Terminase small subunit minibinder: residue changes at the interface

The target is the terminase small subunit from a marine sediment metagenome.

Target sequence: MTLDELRQEPEYKACTQREQVFLVSYLGNGRNPIEAASVAYDCKDEKSAVSIGRRNLARPPIVAVISKFDGAKPVTISEIWLAIRESMQETGSVRFQATKLAAQMLGVIDKRDGGVDKADITALQELAERENGTDES
Starting binder sequence: SEYSRLEFAAELARALRELVEEDGSISANTVAHARLLEAYAAQIERDGVPEEPEPRRLLEQMREDVRFLLDRA

In silico complex, binder last:
Amino acid sequence: MTLDELRQEPEYKACTQREQVFLVSYLGNGRNPIEAASVAYDCKDEKSAVSIGRRNLARPPIVAVISKFDGAKPVTISEIWLAIRESMQETGSVRFQATKLAAQMLGVIDKRDGGVDKADITALQELAERENGTDES
Amino acid sequence: SEYSRLEFAAELARALRELVEEDGSISANTVAHARLLEAYAAQIERDGVPEEPEPRRLLEQMREDVRFLLDRA
Repeated sequence: MTLDELRQEPEYKACTQREQVFLVSYLGNGRNPIEAASVAYDCKDEKSAVSIGRRNLARPPIVAVISKFDGAKPVTISEIWLAIRESMQETGSVRFQATKLAAQMLGVIDKRDGGVDKADITALQELAERENGTDES
Repeated sequence: SEYSRLEFAAELARALRELVEEDGSISANTVAHARLLEAYAAQIERDGVPEEPEPRRLLEQMREDVRFLLDRA
């Protein structure tokens, strides 16, 4: 995707003019956020440019445009399931959240985040472990 | 897709012009960057403008936007 094509995208048009200057500078200068901030904002010193540039890279409108420009392909269903399955093999909160998401995607529990019982998630985790591993100790 | 230095420069000039139009004024920092874009446009003309219509259009656009910026310096 070119910068000319990017400026036609709704994600870019949703940015402020200063954000647009930042994005054009950032994408065109080899991803230097300090320089991009110094172009787009009235930075009084390099420390201010570092702070503004770093903060901008975390802002959702900026992230959306960068992702679009990089040509991120739509995630396939197979890629989603692979990532979820790998996360379900973790422990603690990562495993819990991955199992909840898998159950929601399979239609076992409601997509809306309300009424999900931890016991239900724990039961699904135990079932998945039996299907993917051995039963002996 | 890739982009070129000319595409970057032309889009930066346009984004700076749009910022100045919204602000109603131009900062010294923006003038300095407009000067750099002016020098770049001059370098392209010395090296020879590509025959393709799109690069020629971008160069013309960039020069107009740089002129807009520098007229307000």

Every structure and binding outcome below was computed by a structure prediction model, and none was measured.

Trial 1. The starting design served as the first reference. Three changes were made together: A to E at position 15, N to T at position 29 and V to L at position 49. A15, on the binder's first helix, packed against the target's V21. N29, on the second helix, hydrogen-bonded through its side chain to the backbone of the target's S38. V49, in a loop, had no steady contact with the target. The sequence containing all three was predicted to bind the target much more loosely, so the reference stayed. The model found no arrangement it trusted, so the new contacts are unknown and the loss can't be pinned on any one change.

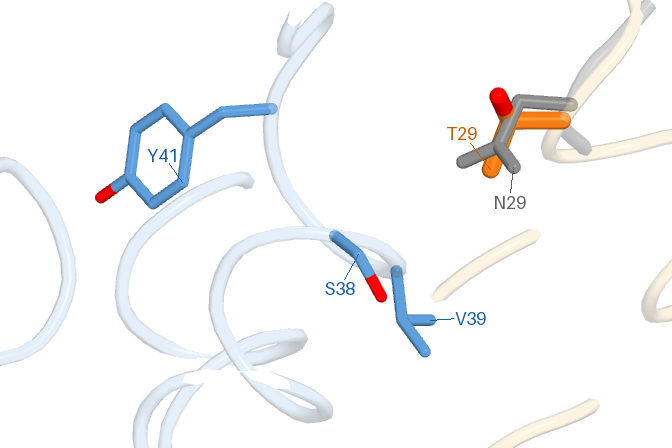
N to T at position 29, laid onto the earlier pose, with the old side chain in gray, the new one in orange and the target's S38, V39 and Y41 in blue. Dashes in these pictures mark polar contacts in a single prediction; the text counts only contacts that most of the models share.

Trial 2. Looked at F to L at position 8. F8 sat on the first helix and packed against the target's L3, S25 and G28. Predicted call: reduces binding, by a wide margin. The reference was kept. No trustworthy placement came back for L8. Leucine is also greasy but smaller and not aromatic, so the likely loss was the breadth of the flat ring.

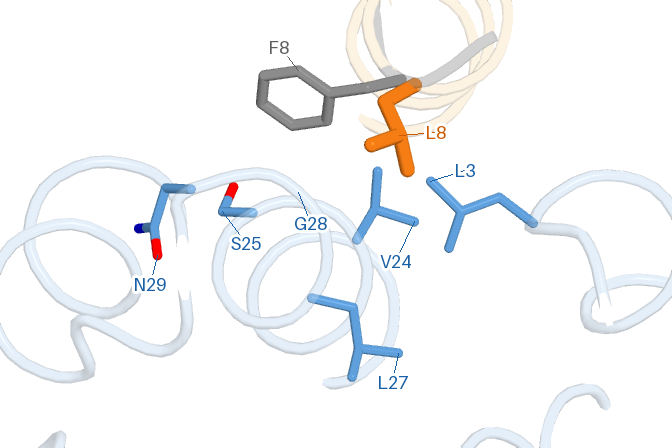
F to L at position 8, laid onto the earlier pose, near the target's L3, V24, S25, L27 and G28.

Trial 3. The change was L to A at position 16, on the first helix, where L16 packed against the target's V21. Assuming the binder acquired it, the complex with the target was predicted to be far less stable, and the change was dropped. The model gave no reliable contacts for A16. Alanine keeps the greasy character but has much less side chain to cover V21, which probably mattered.

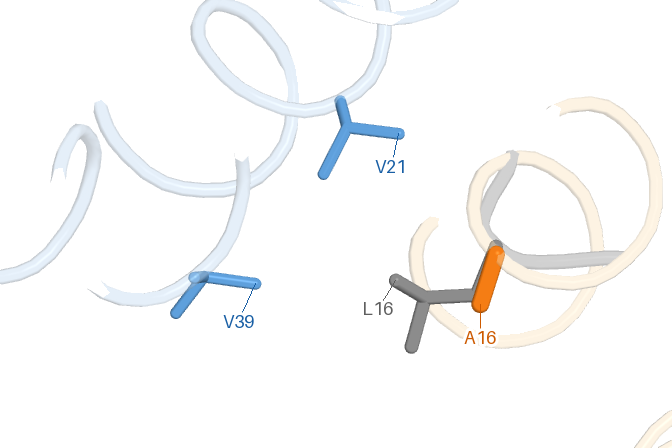
L to A at position 16, laid onto the earlier pose, near the target's V21 and V39.

Trial 4. Three changes went in at the binder's first helix and the loop before it: S to H at position 1, E to T at position 2 and E to T at position 18. S1 made only slight contact with the target's M1 and T2, E2 had no steady contact, and E18 formed a salt bridge with the target's R7. The sequence containing the three was predicted to bind the target much more loosely, and the reference stood. No dependable pose was returned. Threonine has no charge to offer R7, which may have contributed, but the changes were not separated.

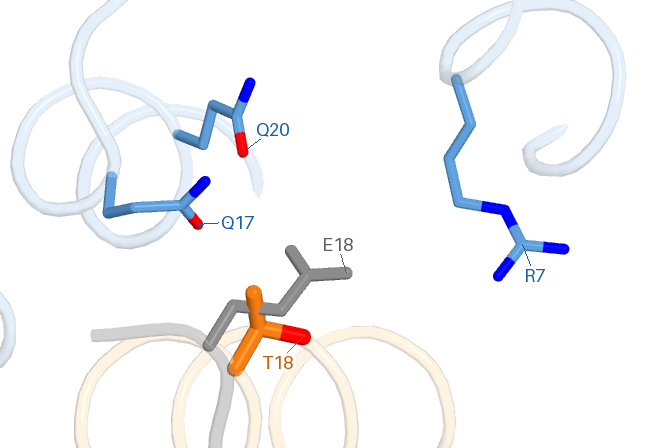
E to T at position 18, near the target's R7, Q17 and Q20.

Trial 5. Looked at F to L at position 8 again, now with L to F at position 16 and R to F at position 57. F8 and L16 held the contacts already described, with L3, S25 and G28 and with V21 of the target. R57, on the third helix, had no steady contact. Predicted call: strongly reduces binding. Nothing was carried forward, and the model could not place the complex with confidence. Since F8L alone had already failed, this trial says little about the two added phenylalanines.

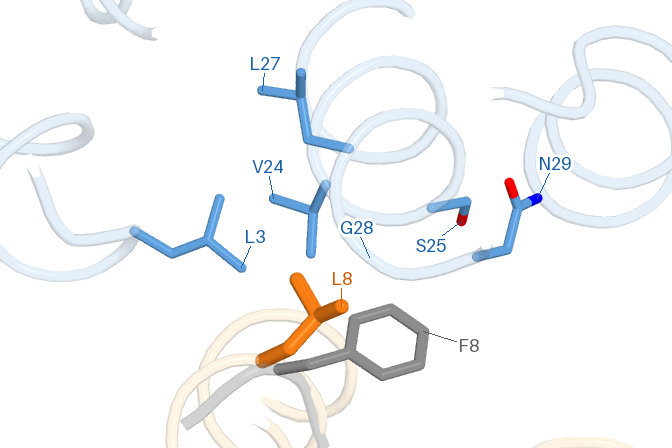
F to L at position 8 in the triple change, laid onto the earlier pose, near the target's L3, V24, S25, L27 and G28.

Trial 6. The change was H to D at position 33, on the second helix, where H33 packed against the target's V39. Assuming the binder acquired it, the complex was predicted to be far less stable, and H33 stayed. The new contacts could not be read reliably. A small, negatively charged side chain is probably a poor partner for a greasy valine.

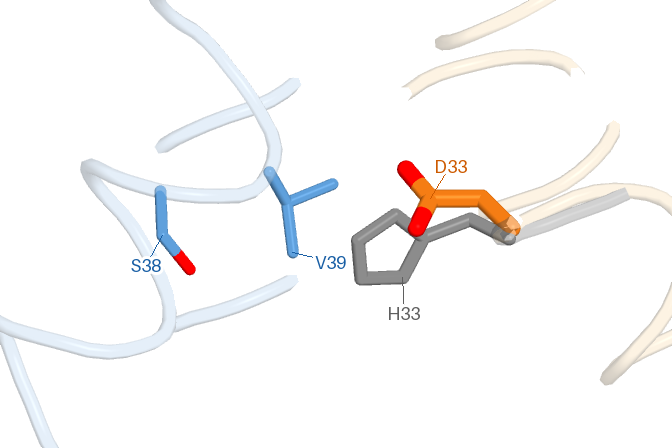
H to D at position 33, laid onto the earlier pose, near the target's S38 and V39.

Trial 7. V to L at position 49 was tried on its own. V49 was a loop residue without steady target contact. The sequence containing it was predicted to bind the target more tightly, and it became the new reference. L49 did not touch the target either, so the contacts don't explain the gain. An effect within the binder itself is possible.

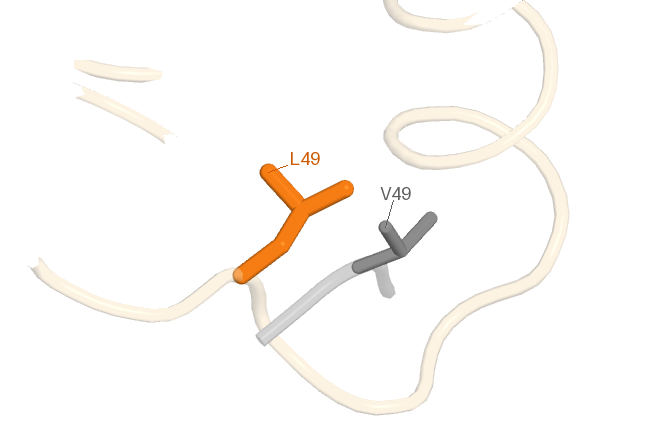
V to L at position 49, with no target residue close enough to be drawn.

Trial 8. Looked at A to P at position 28, H to M at position 33 and L back to V at position 49. A28, at the second helix, and L49 had no steady target contact, while H33 packed against the target's V39. Predicted call: reduces binding, and heavily. The reference was unchanged. No trusted pose emerged. Proline is often disruptive in helices, but the methionine and the return to valine could each have played a part.

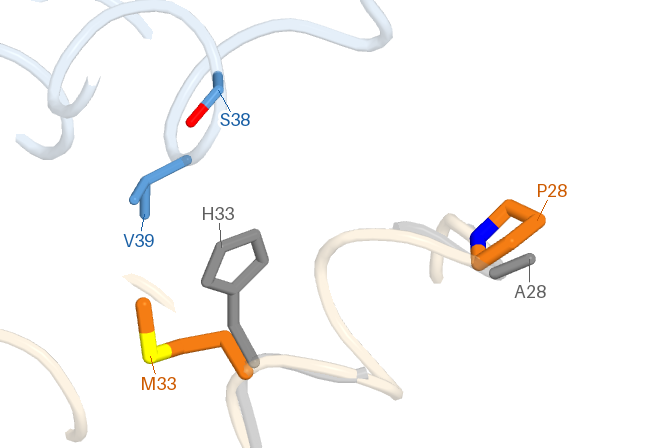
H to M at position 33 and A to P at position 28, laid onto the earlier pose, near the target's S38 and V39.

Trial 9. The change was D to A at position 23, on the first helix, where D23 formed a salt bridge with the target's R18. Assuming the binder acquired it, the complex was predicted to be far less stable, and D23 was retained. The binder settled in a different pose, with A23 only grazing the target's V94. Alanine has no charge to pair with R18, and that loss is the likely cause.

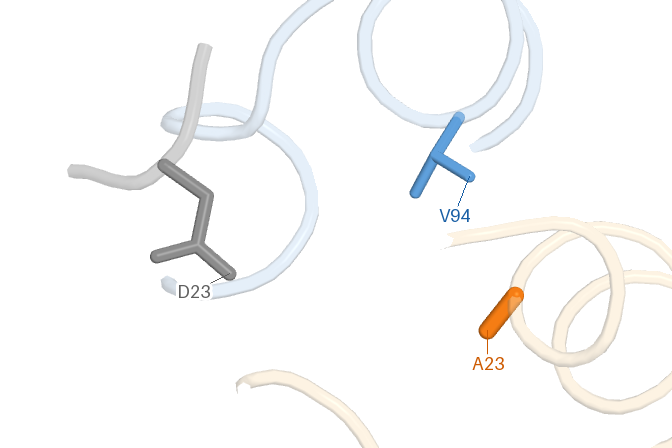
D to A at position 23, with the old binder laid onto the new pose, near the target's V94.

Trial 10. Three changes were combined: E to V at position 11, A to E at position 15 and A to R at position 32. E11 packed against the target's L3 and bridged to R7, but also put its negative charge near the target's D4. A15 packed against V21, and A32 had no steady contact. The sequence containing all three was predicted to bind the target more tightly, and it became the reference. V11 packed against L3 and V24. E15 gained a salt bridge with R7 and hydrogen bonds to Y12 and Q17, while still packing on V21. R32 touched nothing steadily. Removing the repulsion near D4 and adding the polar contacts of E15 both plausibly helped, but their shares are unknown.

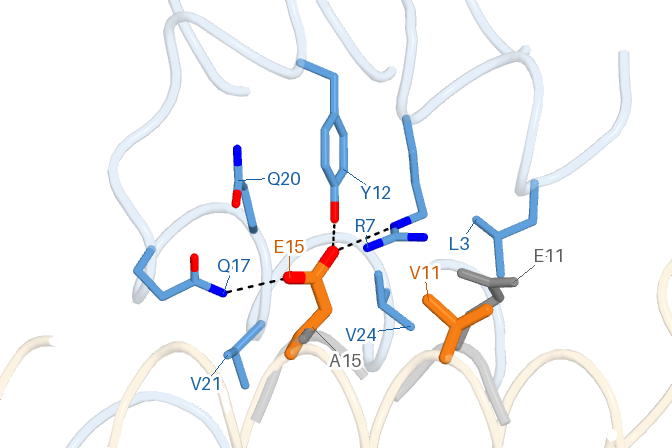
A to E at position 15 and E to V at position 11, near the target's L3, R7, Y12, Q17, V21 and V24.

Trial 11. Looked at F to L at position 8 once more, against the new reference, in which F8 packed on the target's L3, L27 and G28. Predicted call: reduces binding, again by a wide margin. F8 stayed. The model offered no firm pose for L8. The result repeated on a changed background, which fits a need for the larger aromatic ring.

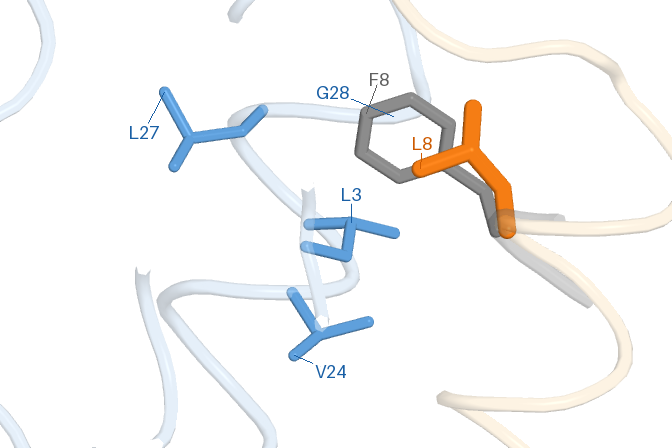
F to L at position 8 in the later background, near the target's L3, V24, L27 and G28.

Trial 12. The changes were L to M at position 12, E back to A at position 15 and D to S at position 23. L12 packed against the target's V39, E15 held R7, Y12 and Q17, and D23 bridged to R18. Assuming the binder acquired all three, the complex was predicted to be far less stable, so none was adopted. M12 reached V24 and S25 as well as V39, but A15 kept only V21 and S23 had no steady contact. The lost charge pairs probably outweighed the extra packing.

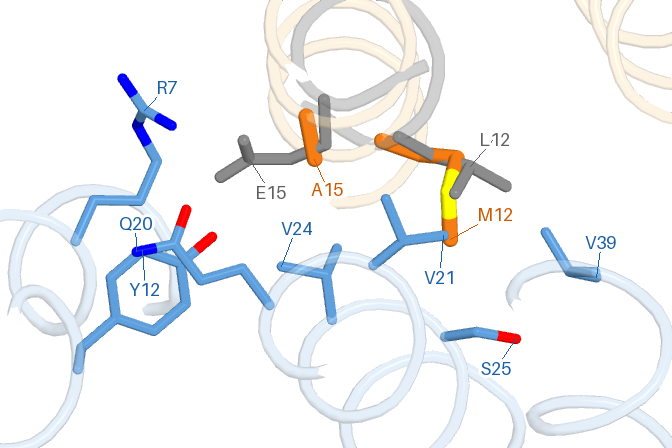
E to A at position 15 and L to M at position 12, near the target's R7, Y12, V21, V24, S25 and V39.

Trial 13. V to A at position 11, L to Q at position 19 and N to D at position 29 were made together. V11 packed against the target's L3 and V24, and L19 against Q17 and R18. The side chain of N29 hydrogen-bonded to the backbone of S38, V39 and Y41. The sequence containing the three was predicted to bind the target much more loosely, and the reference held. With no believable pose, the contacts could not single out a cause.

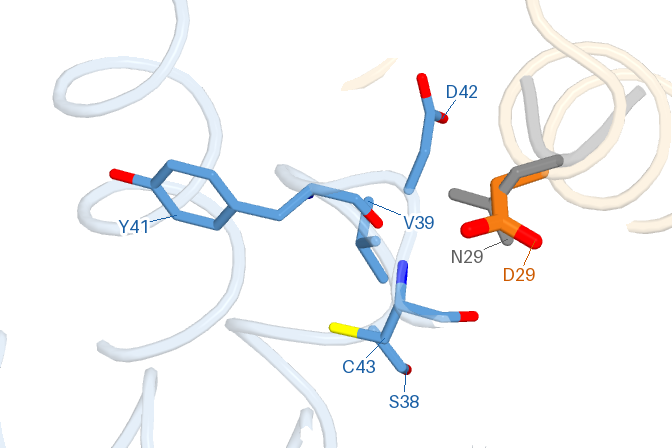
N to D at position 29, laid onto the earlier pose, near the target's S38, V39, Y41 and D42.

Trial 14. Looked at E to P at position 18, in the first helix, where E18 bridged to the target's R7 and packed on Q17. Predicted call: greatly reduces binding. E18 was kept. P18 still packed on Q17 but lost the salt bridge, and the nearby E15 lost its hydrogen bonds to Q17. Proline has no charge and fits poorly inside a helix, and either trait may be to blame.

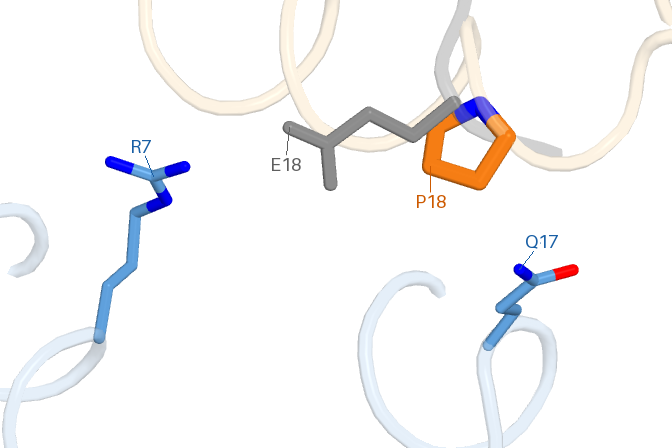
E to P at position 18, near the target's R7 and Q17.

Trial 15. The change was Y to R at position 40, on the second helix, where Y40 had no steady target contact. Assuming the binder acquired it, the complex was predicted to be about as stable as before, and the reference was left alone. R40 made no steady contact either, which fits a position away from the interface. N29 lost its hydrogen bond to the backbone of the target's V39, without clear cost.

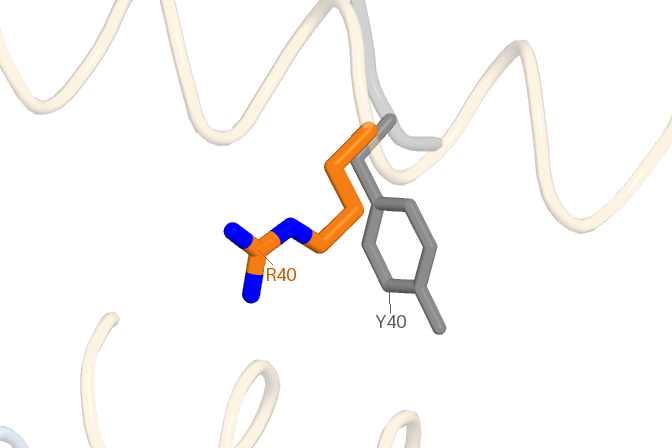
Y to R at position 40, with no target residue close enough to be drawn.

Trial 16. L to Q at position 19 was tested alone. L19, on the first helix, packed against the target's Q17 and R18. The sequence containing it was predicted to bind the target much more loosely, and L19 remained. Q19 still packed on Q17 but no longer on R18. Glutamine is polar where leucine is greasy, so it probably made a weaker packing surface.

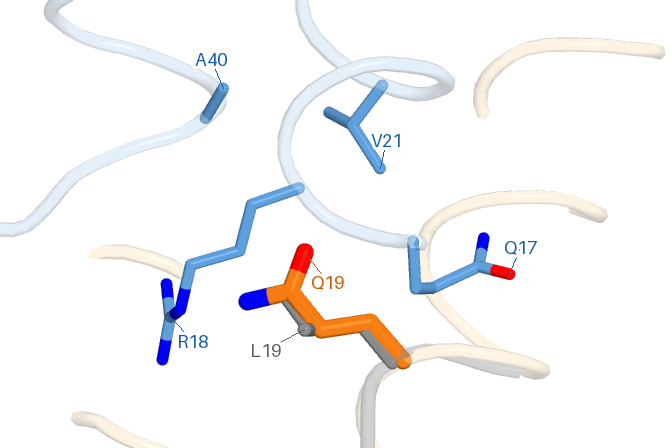
L to Q at position 19, near the target's Q17, R18, V21 and A40.

Trial 17. Looked at L to F at position 12, on the first helix, where L12 packed against the target's V39. Predicted call: reduces binding, by a large amount. The change was not taken up. No secure pose was found for F12. The ring is bulkier than leucine and may not have fitted the space.

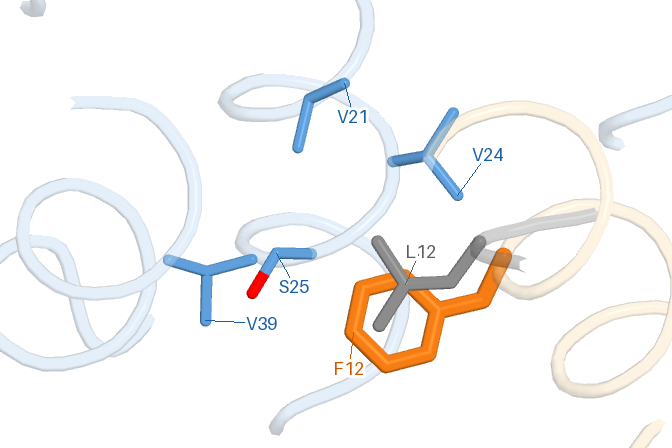
L to F at position 12, near the target's V21, V24, S25 and V39.

Trial 18. The change was D to E at position 23, where D23 formed its salt bridge with the target's R18. Assuming the binder acquired it, the complex was predicted to be about as stable as before, and D23 was left in place. E23 kept the bridge to R18. Both side chains are negatively charged, which likely explains the near-even result.

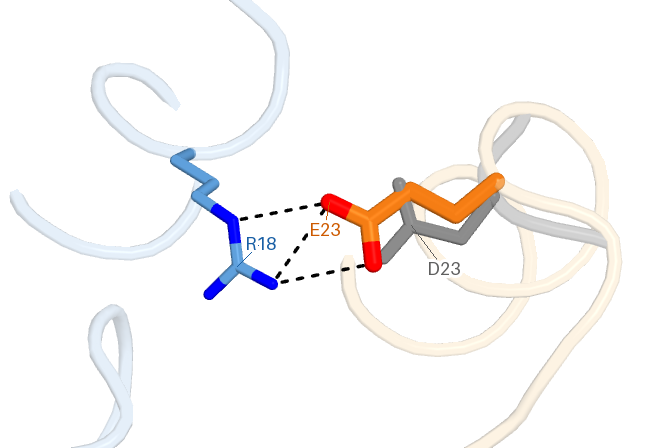
D to E at position 23, near the target's R18.

Trial 19. V to A at position 11 was tried alone. V11 packed against the target's L3 and V24. The sequence containing it was predicted to bind the target more tightly, and it became the reference. A11 kept L3 but not V24, and E18 lost its salt bridge with R7. Fewer contacts don't explain a gain. The smaller side chain may simply have sat more easily there.

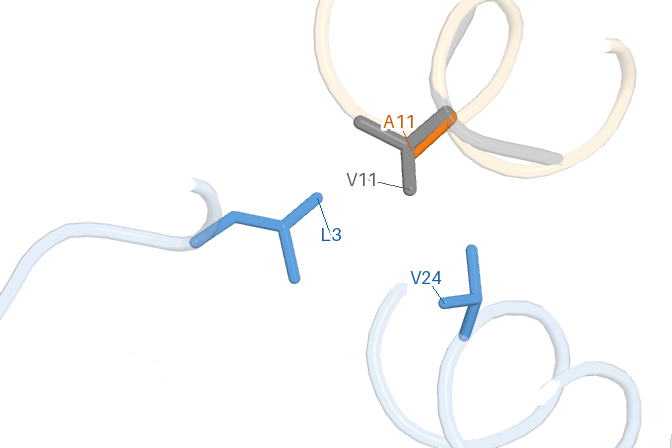
V to A at position 11, with the old binder laid onto the new pose, near the target's L3 and V24.

The last reference was the best design overall, with predicted binding far better than the start. It carried A11, E15, R32 and L49.

Final binder sequence: SEYSRLEFAAALARELRELVEEDGSISANTVRHARLLEAYAAQIERDGLPEEPEPRRLLEQMREDVRFLLDRA

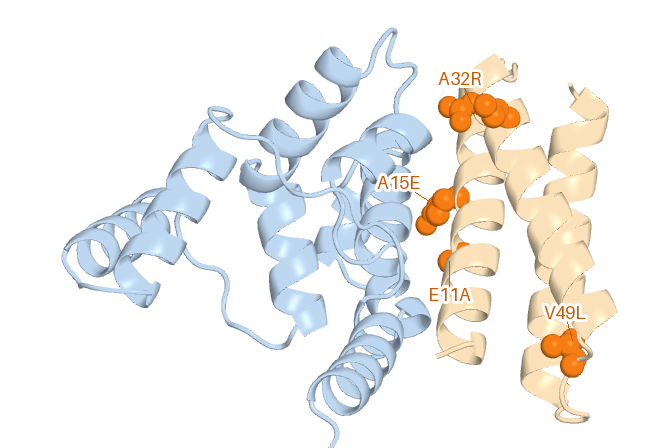
The whole final complex, with the target in pale blue, the binder in pale orange and the side chains that differ from the start as orange spheres.

What this target wants from a binder

The predictions favor a first helix that sets greasy side chains against the target's L3, V21, L27 and V39. Position 8 wants phenylalanine, since leucine failed each time. Positions 12, 16 and 19 favor leucine: phenylalanine at 12, alanine at 16 and glutamine at 19 each failed alone. Position 11 did best with a small, uncharged alanine, and a negative charge there sits close to the target's D4.

Charge matters beside the greasy patch. Position 23 needs an acid to meet the target's R18, and aspartate and glutamate served about equally. Glutamate at position 15 looks useful for R7, Y12 and Q17, but it was only ever tested alongside other changes. At position 18, proline is to be avoided. The salt bridge from E18 to R7 seems less essential, as the best design lacked it.

On the second helix, histidine at position 33 is favored over aspartate against V39. Asparagine at position 29 holds the backbone around S38, but its replacements were never tested alone. Away from the interface, leucine at position 49 helped for reasons the contacts don't show, and position 40 tolerated a swap.